The target was an exosome protein from Thermoprotei, possibly a single domain of it.

Target sequence: MAKIVSIEISAIRHMTEDEKKVEACINALLPPEEREKSKLIKTNTKGHYGNEITYMKLAEVSDPERVGSFILNNLDEYSKNIISMTAEQRIEGKKLYIRLHKHLLLDNKLVISDSDEAVRVAIKFTSEESLKKTLEELRKRR

Starting binder sequence: SRRRRRRRRRRRRIKREFYRRMKRLIRRFKKVKRRFSRSKDPEEREILQMMLALLQDRMFDALLEFKMLMAEVQ

Backbone model:
Amino acid sequence: MAKIVSIEISAIRHMTEDEKKVEACINALLPPEEREKSKLIKTNTKGHYGNEITYMKLAEVSDPERVGSFILNNLDEYSKNIISMTAEQRIEGKKLYIRLHKHLLLDNKLVISDSDEAVRVAIKFTSEESLKKTLEELRKRR
Amino acid sequence: SRRRRRRRRRRRRIKREFYRRMKRLIRRFKKVKRRFSRSKDPEEREILQMMLALLQDRMFDALLEFKMLMAEVQ
């Protein structure tokens, strides 16, 4: 039984990056029917070193269960394994944090990222138990 | 005024949650770093380095979220 309460998807656009391209990376994580329902919030701010960035965030997803399931079901096998092996450091209470390769999202490939050029996903579950159960399901293959 | 008191309470809550989250992340970072300093297995060291990078990214995200929330309540 699905137990996702909310999803936040965010990315940082650096001033050398095409804004529409970063938007496309975020939209690649949404099923087509959710793309027109979601509102992308853009905020210009300064990064750690004072450089100009645009923070792009999708916070009020109308069907978080559908979006969360889409993301989790479309992760490649390598990414599922890495998330499982590093799970303790990706969890805070009821939230699971994952990072996905920006460039690979343009090719509709959901691959965990170890670089700073990533789209960030925070999935909030109804309980810590439902989060742990979902991670166990993620590890199991057929 | 009531509006002013609401903003002040919301600001305090945002700060409190940020400090609590950051303290937890720093504690986790230190724990993983100690494990890394003790590890001699190359494969374990690679995983621990990945965990350190993830925790640093989560600390950056927490700081950015804090900045955004504080800007909204002013």

Every structure and outcome here was predicted computationally, and none was tested experimentally.

Trial 1 introduced Met68Thr in the second helix of the starting binder, the first baseline, which had no reliable placement on the target. The mutant underperformed in silico. It too lacked a dependable pose, so contacts offered no explanation.

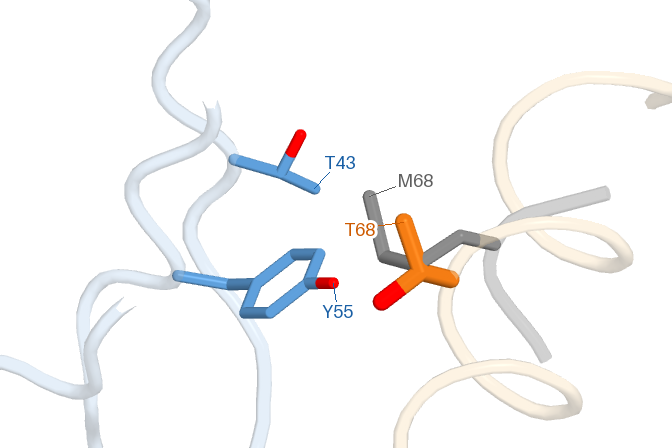
Met68Thr near target Tyr55 and Thr43, with the old side chain gray, the new one orange and target residues blue. Only one of the repeated predictions is pictured each time, with dashes for its possible hydrogen bonds; some don't hold up in repeat predictions, and the text doesn't count them.

Trial 2 combined Met50Glu and Arg58Lys, at second-helix positions with no trustworthy contacts yet. The pair underperformed the baseline in silico. Placement remained uncertain, leaving the cause unknown.

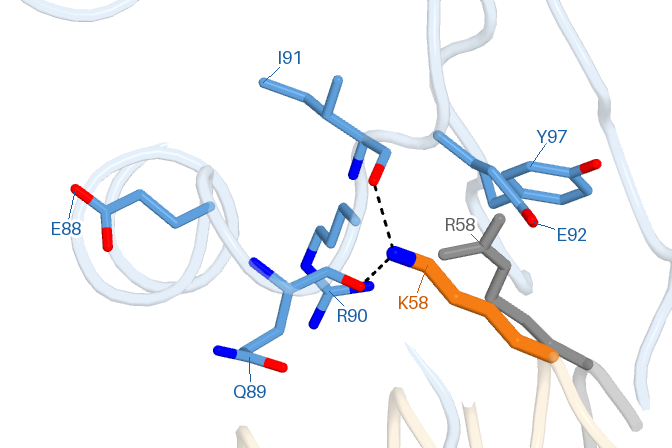
Arg58Lys near target Gln89, Glu92 and Tyr97.

Trial 3 made Asp57Glu, lengthening an acid on the same unplaced helix. It outperformed the baseline in silico by a wide margin and replaced it. A credible pose emerged, with Glu57 salt-bridged to target Arg99 and resting against Ser115 and Asp116. Extra reach may have helped, as may glutamate's greater tendency to form helices.

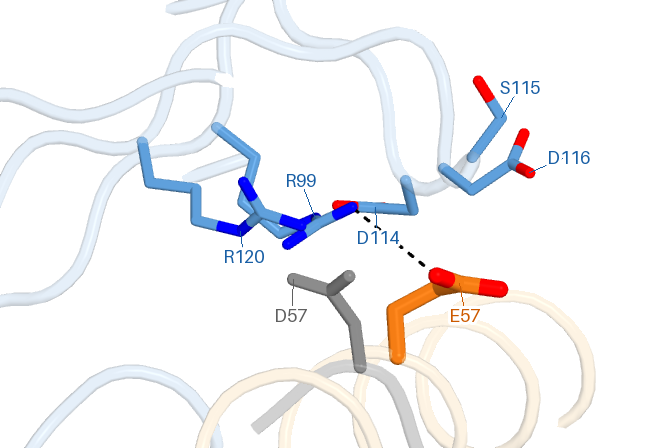
Asp57Glu near target Arg99, Ser115 and Asp116.

Trial 4 tested Arg21His, Leu25Asn and Lys67Gln. On the first helix, Arg21 had a salt bridge to target Glu92 and a hydrogen bond to Tyr97, while Leu25 grazed Glu92. Lys67 hydrogen-bonded to the backbone of target Lys46. This set underperformed in silico. His21 hydrogen-bonded to Glu92 but lost Tyr97, Asn25 stayed peripheral, and Gln67 only brushed Lys46. Shorter, neutral side chains probably served these polar partners less well.

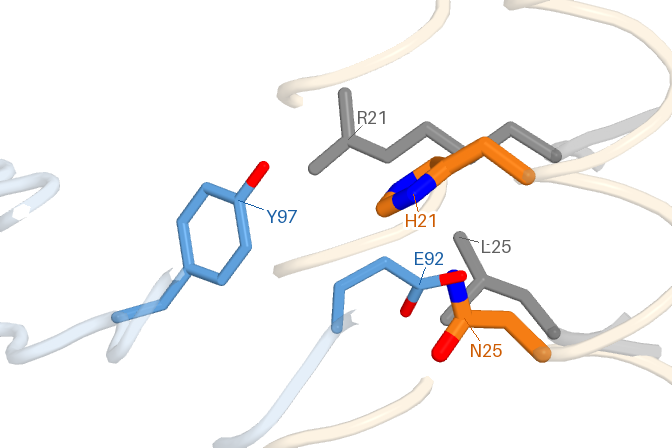
Arg21His and Leu25Asn near target Glu92 and Tyr97.

Trial 5 brought together Arg21Ala, Val32Met and Leu54Ser. Arg21 held target Glu92 and Tyr97, Val32 skimmed Gln89, and Leu54 nestled among Gln89, Arg90 and Asp114. The design underperformed badly in silico. Met32 reached Gln89 more fully, but Ala21 made no lasting contact and Ser54 scarcely met Arg90 and Asp114. Trimming these larger side chains likely cost more than methionine added.

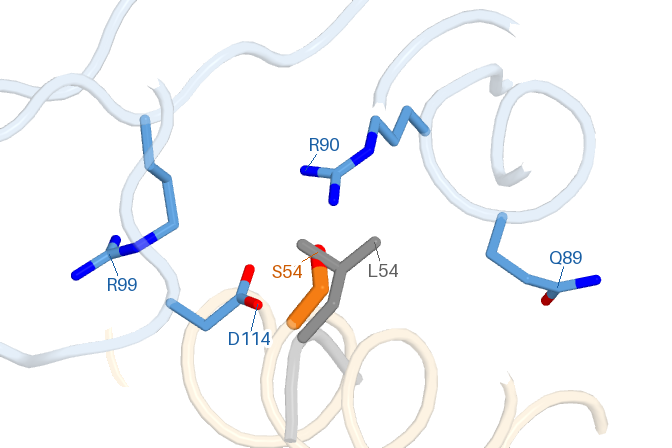
Leu54Ser near target Gln89, Arg90 and Asp114.

Trial 6 paired Met68Ala with Ala71Val. Met68 lay across target Thr43, Thr45 and Tyr55, whereas Ala71 had no persistent partner. The pair roughly matched the baseline in silico and was not kept. Ala68 gave up Thr45 while Val71 picked up Thr43, so the changes in packing may have cancelled.

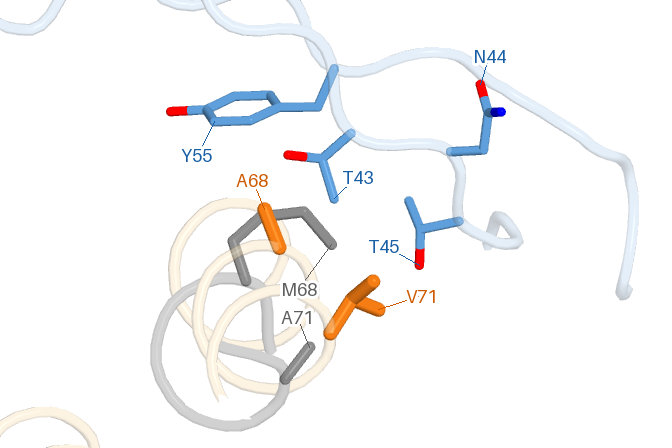
Met68Ala and Ala71Val near target Thr43, Thr45 and Tyr55.

Trial 7 placed acids at Arg21Glu and Phe60Asp, removing the arginine bonded to target Glu92 and Tyr97 and a ring leaning on target His48. The mutant underperformed in silico. Glu21 only grazed Tyr97, and Asp60 found no regular partner. Binder Arg28 took up a salt bridge with Glu92, apparently too little to offset the charge reversal and lost ring.

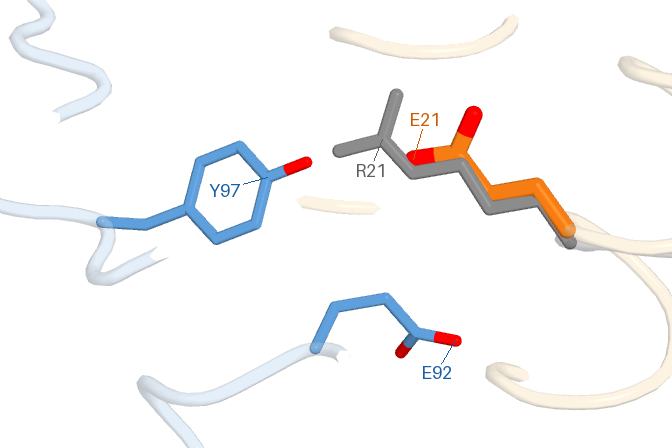
Arg21Glu near target Glu92 and Tyr97.

Trial 8 comprised Arg21Tyr, Leu25Lys and Glu57Tyr. Arg21 and Glu57 had salt bridges to target Glu92 and Arg99, respectively, and Leu25 sat at the fringe of Glu92. In silico, the variant underperformed substantially. Lys25 paired with Glu92, but both tyrosines merely packed, Tyr21 against Glu92 and Tyr57 against Arg99 and the target's Asp114 to Asp116 stretch. Bulky rings may have suited these charged patches poorly.

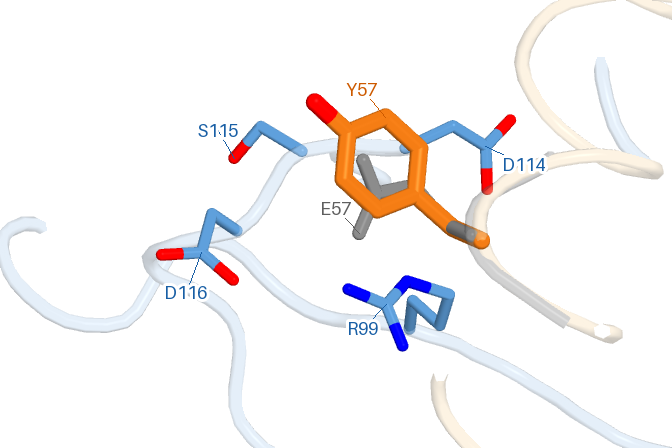
Glu57Tyr near target Arg99, Asp114, Ser115 and Asp116.

Trial 9 changed only Glu65Ser, at a second-helix position without a consistent target contact. It underperformed the baseline in silico. Ser65 had no partner either, so contacts did not explain the result, though serine's weaker helix preference might have mattered.

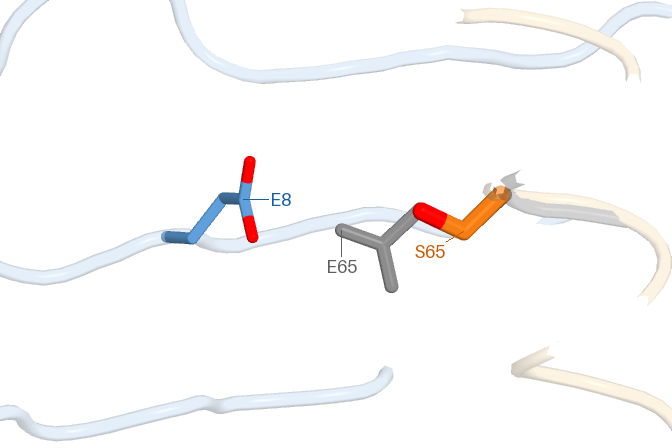
Glu65Ser near target Glu8.

Trial 10 joined Ala53Leu and Leu54Glu. Ala53 lightly touched target Asp114, and Leu54 fitted against Gln89, Arg90 and Asp114. A large underperformance in silico followed. Leu53 remained marginal, while Glu54 formed a salt bridge with Arg90 but lost Gln89 and Asp114. An ion pair seemed a poor substitute for nonpolar packing here.

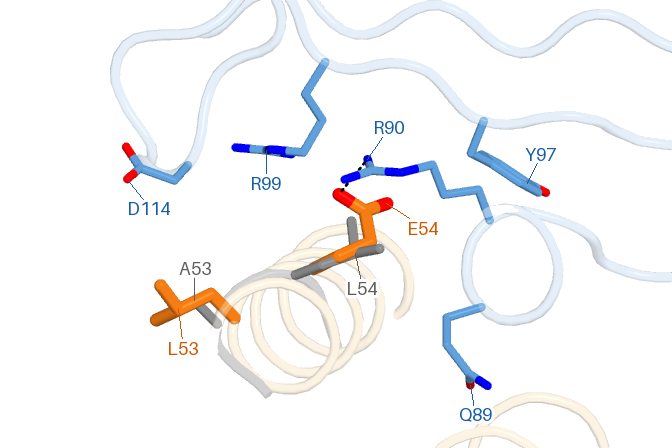
Leu54Glu and Ala53Leu near target Gln89, Arg90 and Asp114.

Trial 11 tested Arg28Trp, Leu55Thr and Glu57Lys. Arg28 hydrogen-bonded to the backbone of target Ile91, Leu55 rested on Gln89, and Glu57 paired with Arg99. The combination heavily underperformed in silico. Trp28 traded the backbone bond for contact with Glu88, and Thr55 hardly reached Gln89. Lys57 paired with target Asp116 but brought positive charge beside Arg99. Any of these could have contributed.

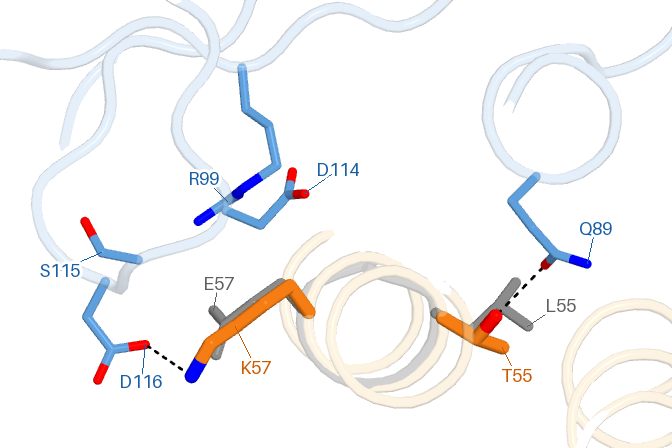
Glu57Lys and Leu55Thr near target Gln89, Arg99 and Asp116.

Trial 12 altered the binder's leucines through Leu54Arg, Leu63Phe and Leu64Val. Leu54 contacted target Gln89, Arg90 and Asp114, Leu63 met His48, and Leu64 covered Ile12, Ile53 and Tyr55. The design underperformed severely in silico. It could no longer be placed reliably. Repulsion between binder Arg54 and target Arg90 was one possibility, but no contacts could confirm it.

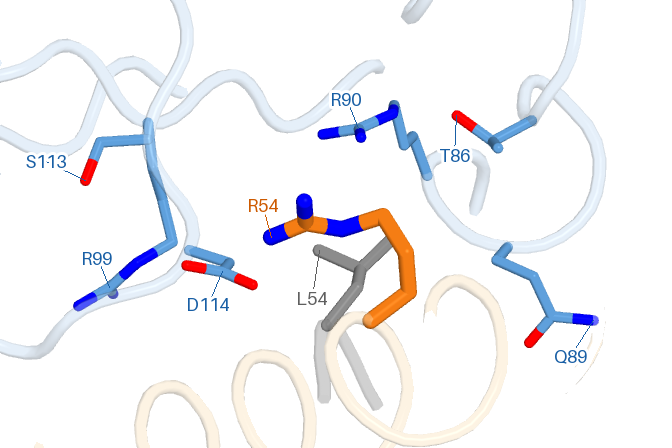
Leu54Arg near target Gln89, Arg90 and Asp114.

Trial 13 made Arg28Tyr, Ala53Arg and Leu54Asn. Arg28 bonded to the backbone of target Ile91, Ala53 brushed Asp114, and Leu54 spanned Gln89, Arg90 and Asp114. These mutations underperformed in silico by a long way. Tyr28 lay against Glu88, while Arg53 and Asn54 touched only Asp114. Binder Arg24 took over the Ile91 bond, which made the lost packing at position 54 a likelier cause.

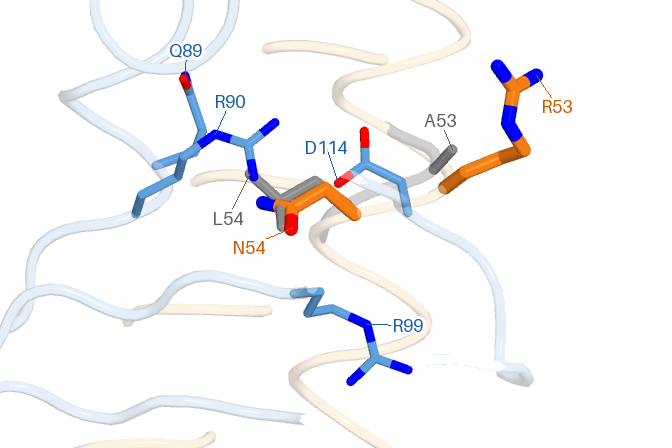
Leu54Asn and Ala53Arg near target Gln89, Arg90 and Asp114.

Trial 14 paired Val32Leu with Asp61Glu. Val32 was just within reach of target Gln89, and Asp61 formed salt bridges with both Arg99 and Arg120. The pair underperformed in silico. Leu32 settled against Gln89, but Glu61 kept only Arg120, and binder Lys67 lost its bond to the target backbone. Aspartate's shorter length probably fitted the arginine pair better.

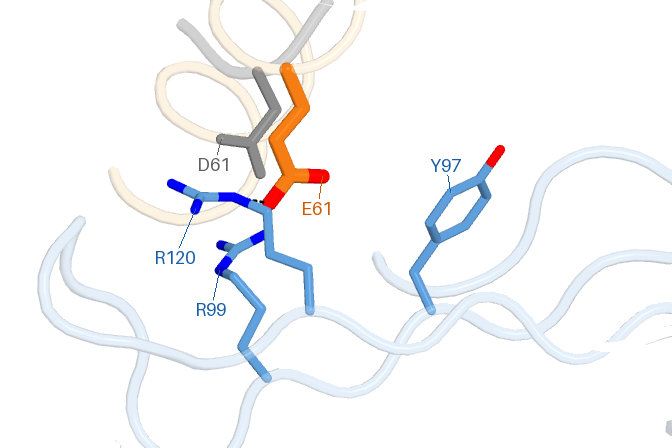
Asp61Glu near target Arg99 and Arg120.

Trial 15 introduced Asp61Tyr alone, replacing the acid that linked target Arg99 and Arg120. It greatly underperformed the baseline in silico. Tyr61 lay against target Ile12, Tyr55 and Arg120 without salt bridges. The pose shifted, pulling binder Ile47, Met50 and Leu55 from target Met85, Ile82 and Gln89, respectively. Asp61 thus appeared to hold the helix in register.

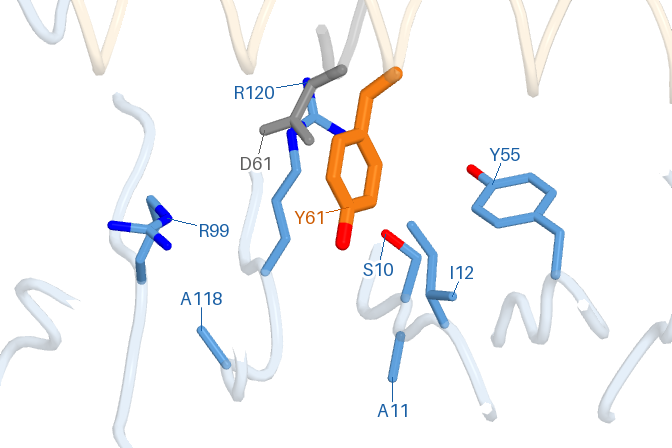
Asp61Tyr near target Ile12, Tyr55, Arg99 and Arg120.

Trial 16 combined Arg28Lys and Glu57Ala. Arg28 hydrogen-bonded to the backbone of target Ile91, while Glu57 paired with Arg99 and touched Ser115 and Asp116. The design outperformed the baseline in silico, and both mutations were carried forward. Lys28 bonded to the backbones of target Glu88 and Ile91, and Ala57 simply rested on Arg99. The salt bridge at 57 was therefore dispensable in this design. Alanine may have supported the helix while removing an acid beside target Asp116, though neither mutation was tested alone.

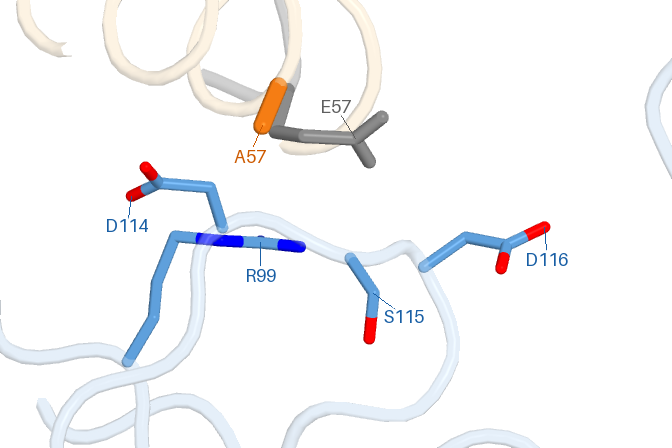
Glu57Ala near target Arg99, Ser115 and Asp116.

Trial 17 applied Asp61Tyr to this new baseline, where Asp61 still bridged target Arg99 and Arg120. Once more it underperformed sharply in silico. No dependable pose remained, perhaps because Ala57 left no neighboring acid to engage the arginines.

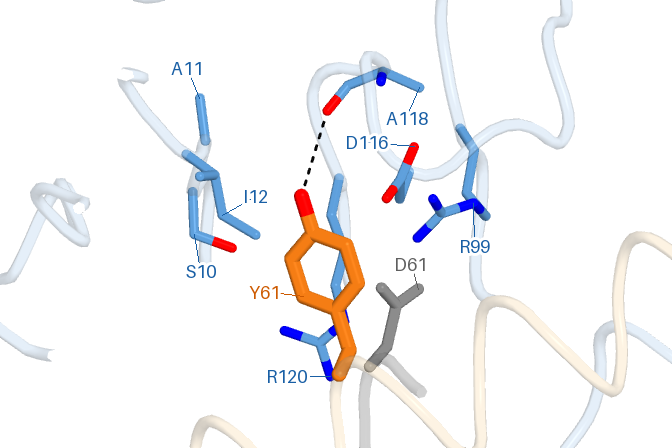
Asp61Tyr near target Ile12, Arg99 and Arg120.

Trial 18 tested Met51Arg, Leu54Val and Leu64Glu. Met51 lay against target Thr86 and Gln89, Leu54 against Gln89, Arg90 and Asp114, and Leu64 against Ile12, Ile53 and Tyr55. The set outperformed the baseline in silico and was retained. Arg51 kept its packing and added a hydrogen bond to the backbone of target Met85. Val54 preserved leucine's partners and gained Thr86. Glu64 gave up Ile53 and Tyr55 but kept Ile12 and bonded to the backbone of target His48. New backbone bonds alongside an intact nonpolar contact at 54 plausibly accounted for the shared gain.

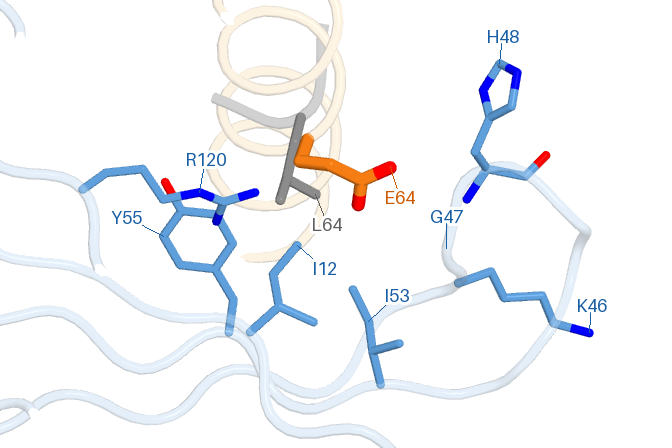
Leu64Glu near target Ile12, His48, Ile53 and Tyr55.

That design was the best overall and far outperformed the start in silico, with a confidently predicted interface. Relative to the start, it carried Arg28Lys, Met51Arg, Leu54Val, Asp57Ala and Leu64Glu.

Final binder sequence: SRRRRRRRRRRRRIKREFYRRMKRLIRKFKKVKRRFSRSKDPEEREILQMRLAVLQARMFDALEEFKMLMAEVQ

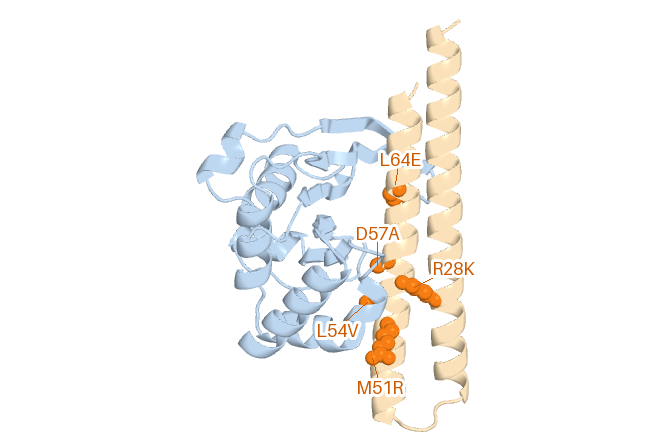
The final complex, with the target pale blue, the binder pale orange and side chains differing from the start as orange spheres.

For this target, the predictions favored a second helix anchored by a short acid, Asp61, between target Arg99 and Arg120, and by an aliphatic leucine or valine at 54 against Gln89, Arg90 and Asp114. Alanine or glutamate suited position 57. Nonpolar binder residues Ile47, Met50, Leu55, Phe60 and Met68 extended the modelled packing from target Ile82 and Met85 to His48 and Tyr55.

Around that core, the predictions favored binder arginines at 21, 24 and 58 facing target Glu92 and Tyr97, with Lys28, Arg51, Glu64 and Lys67 hydrogen-bonding to the target backbone. Binder Glu65 ended near the like-charged target Glu8, although serine there had been no remedy in an earlier baseline.

The predictions most clearly disfavored tyrosine at 61. On evidence from combined mutations, they also argued against glutamate at 61, polar or charged residues at 54, tyrosine or lysine at 57, aromatic rings at 28, and replacing Arg21.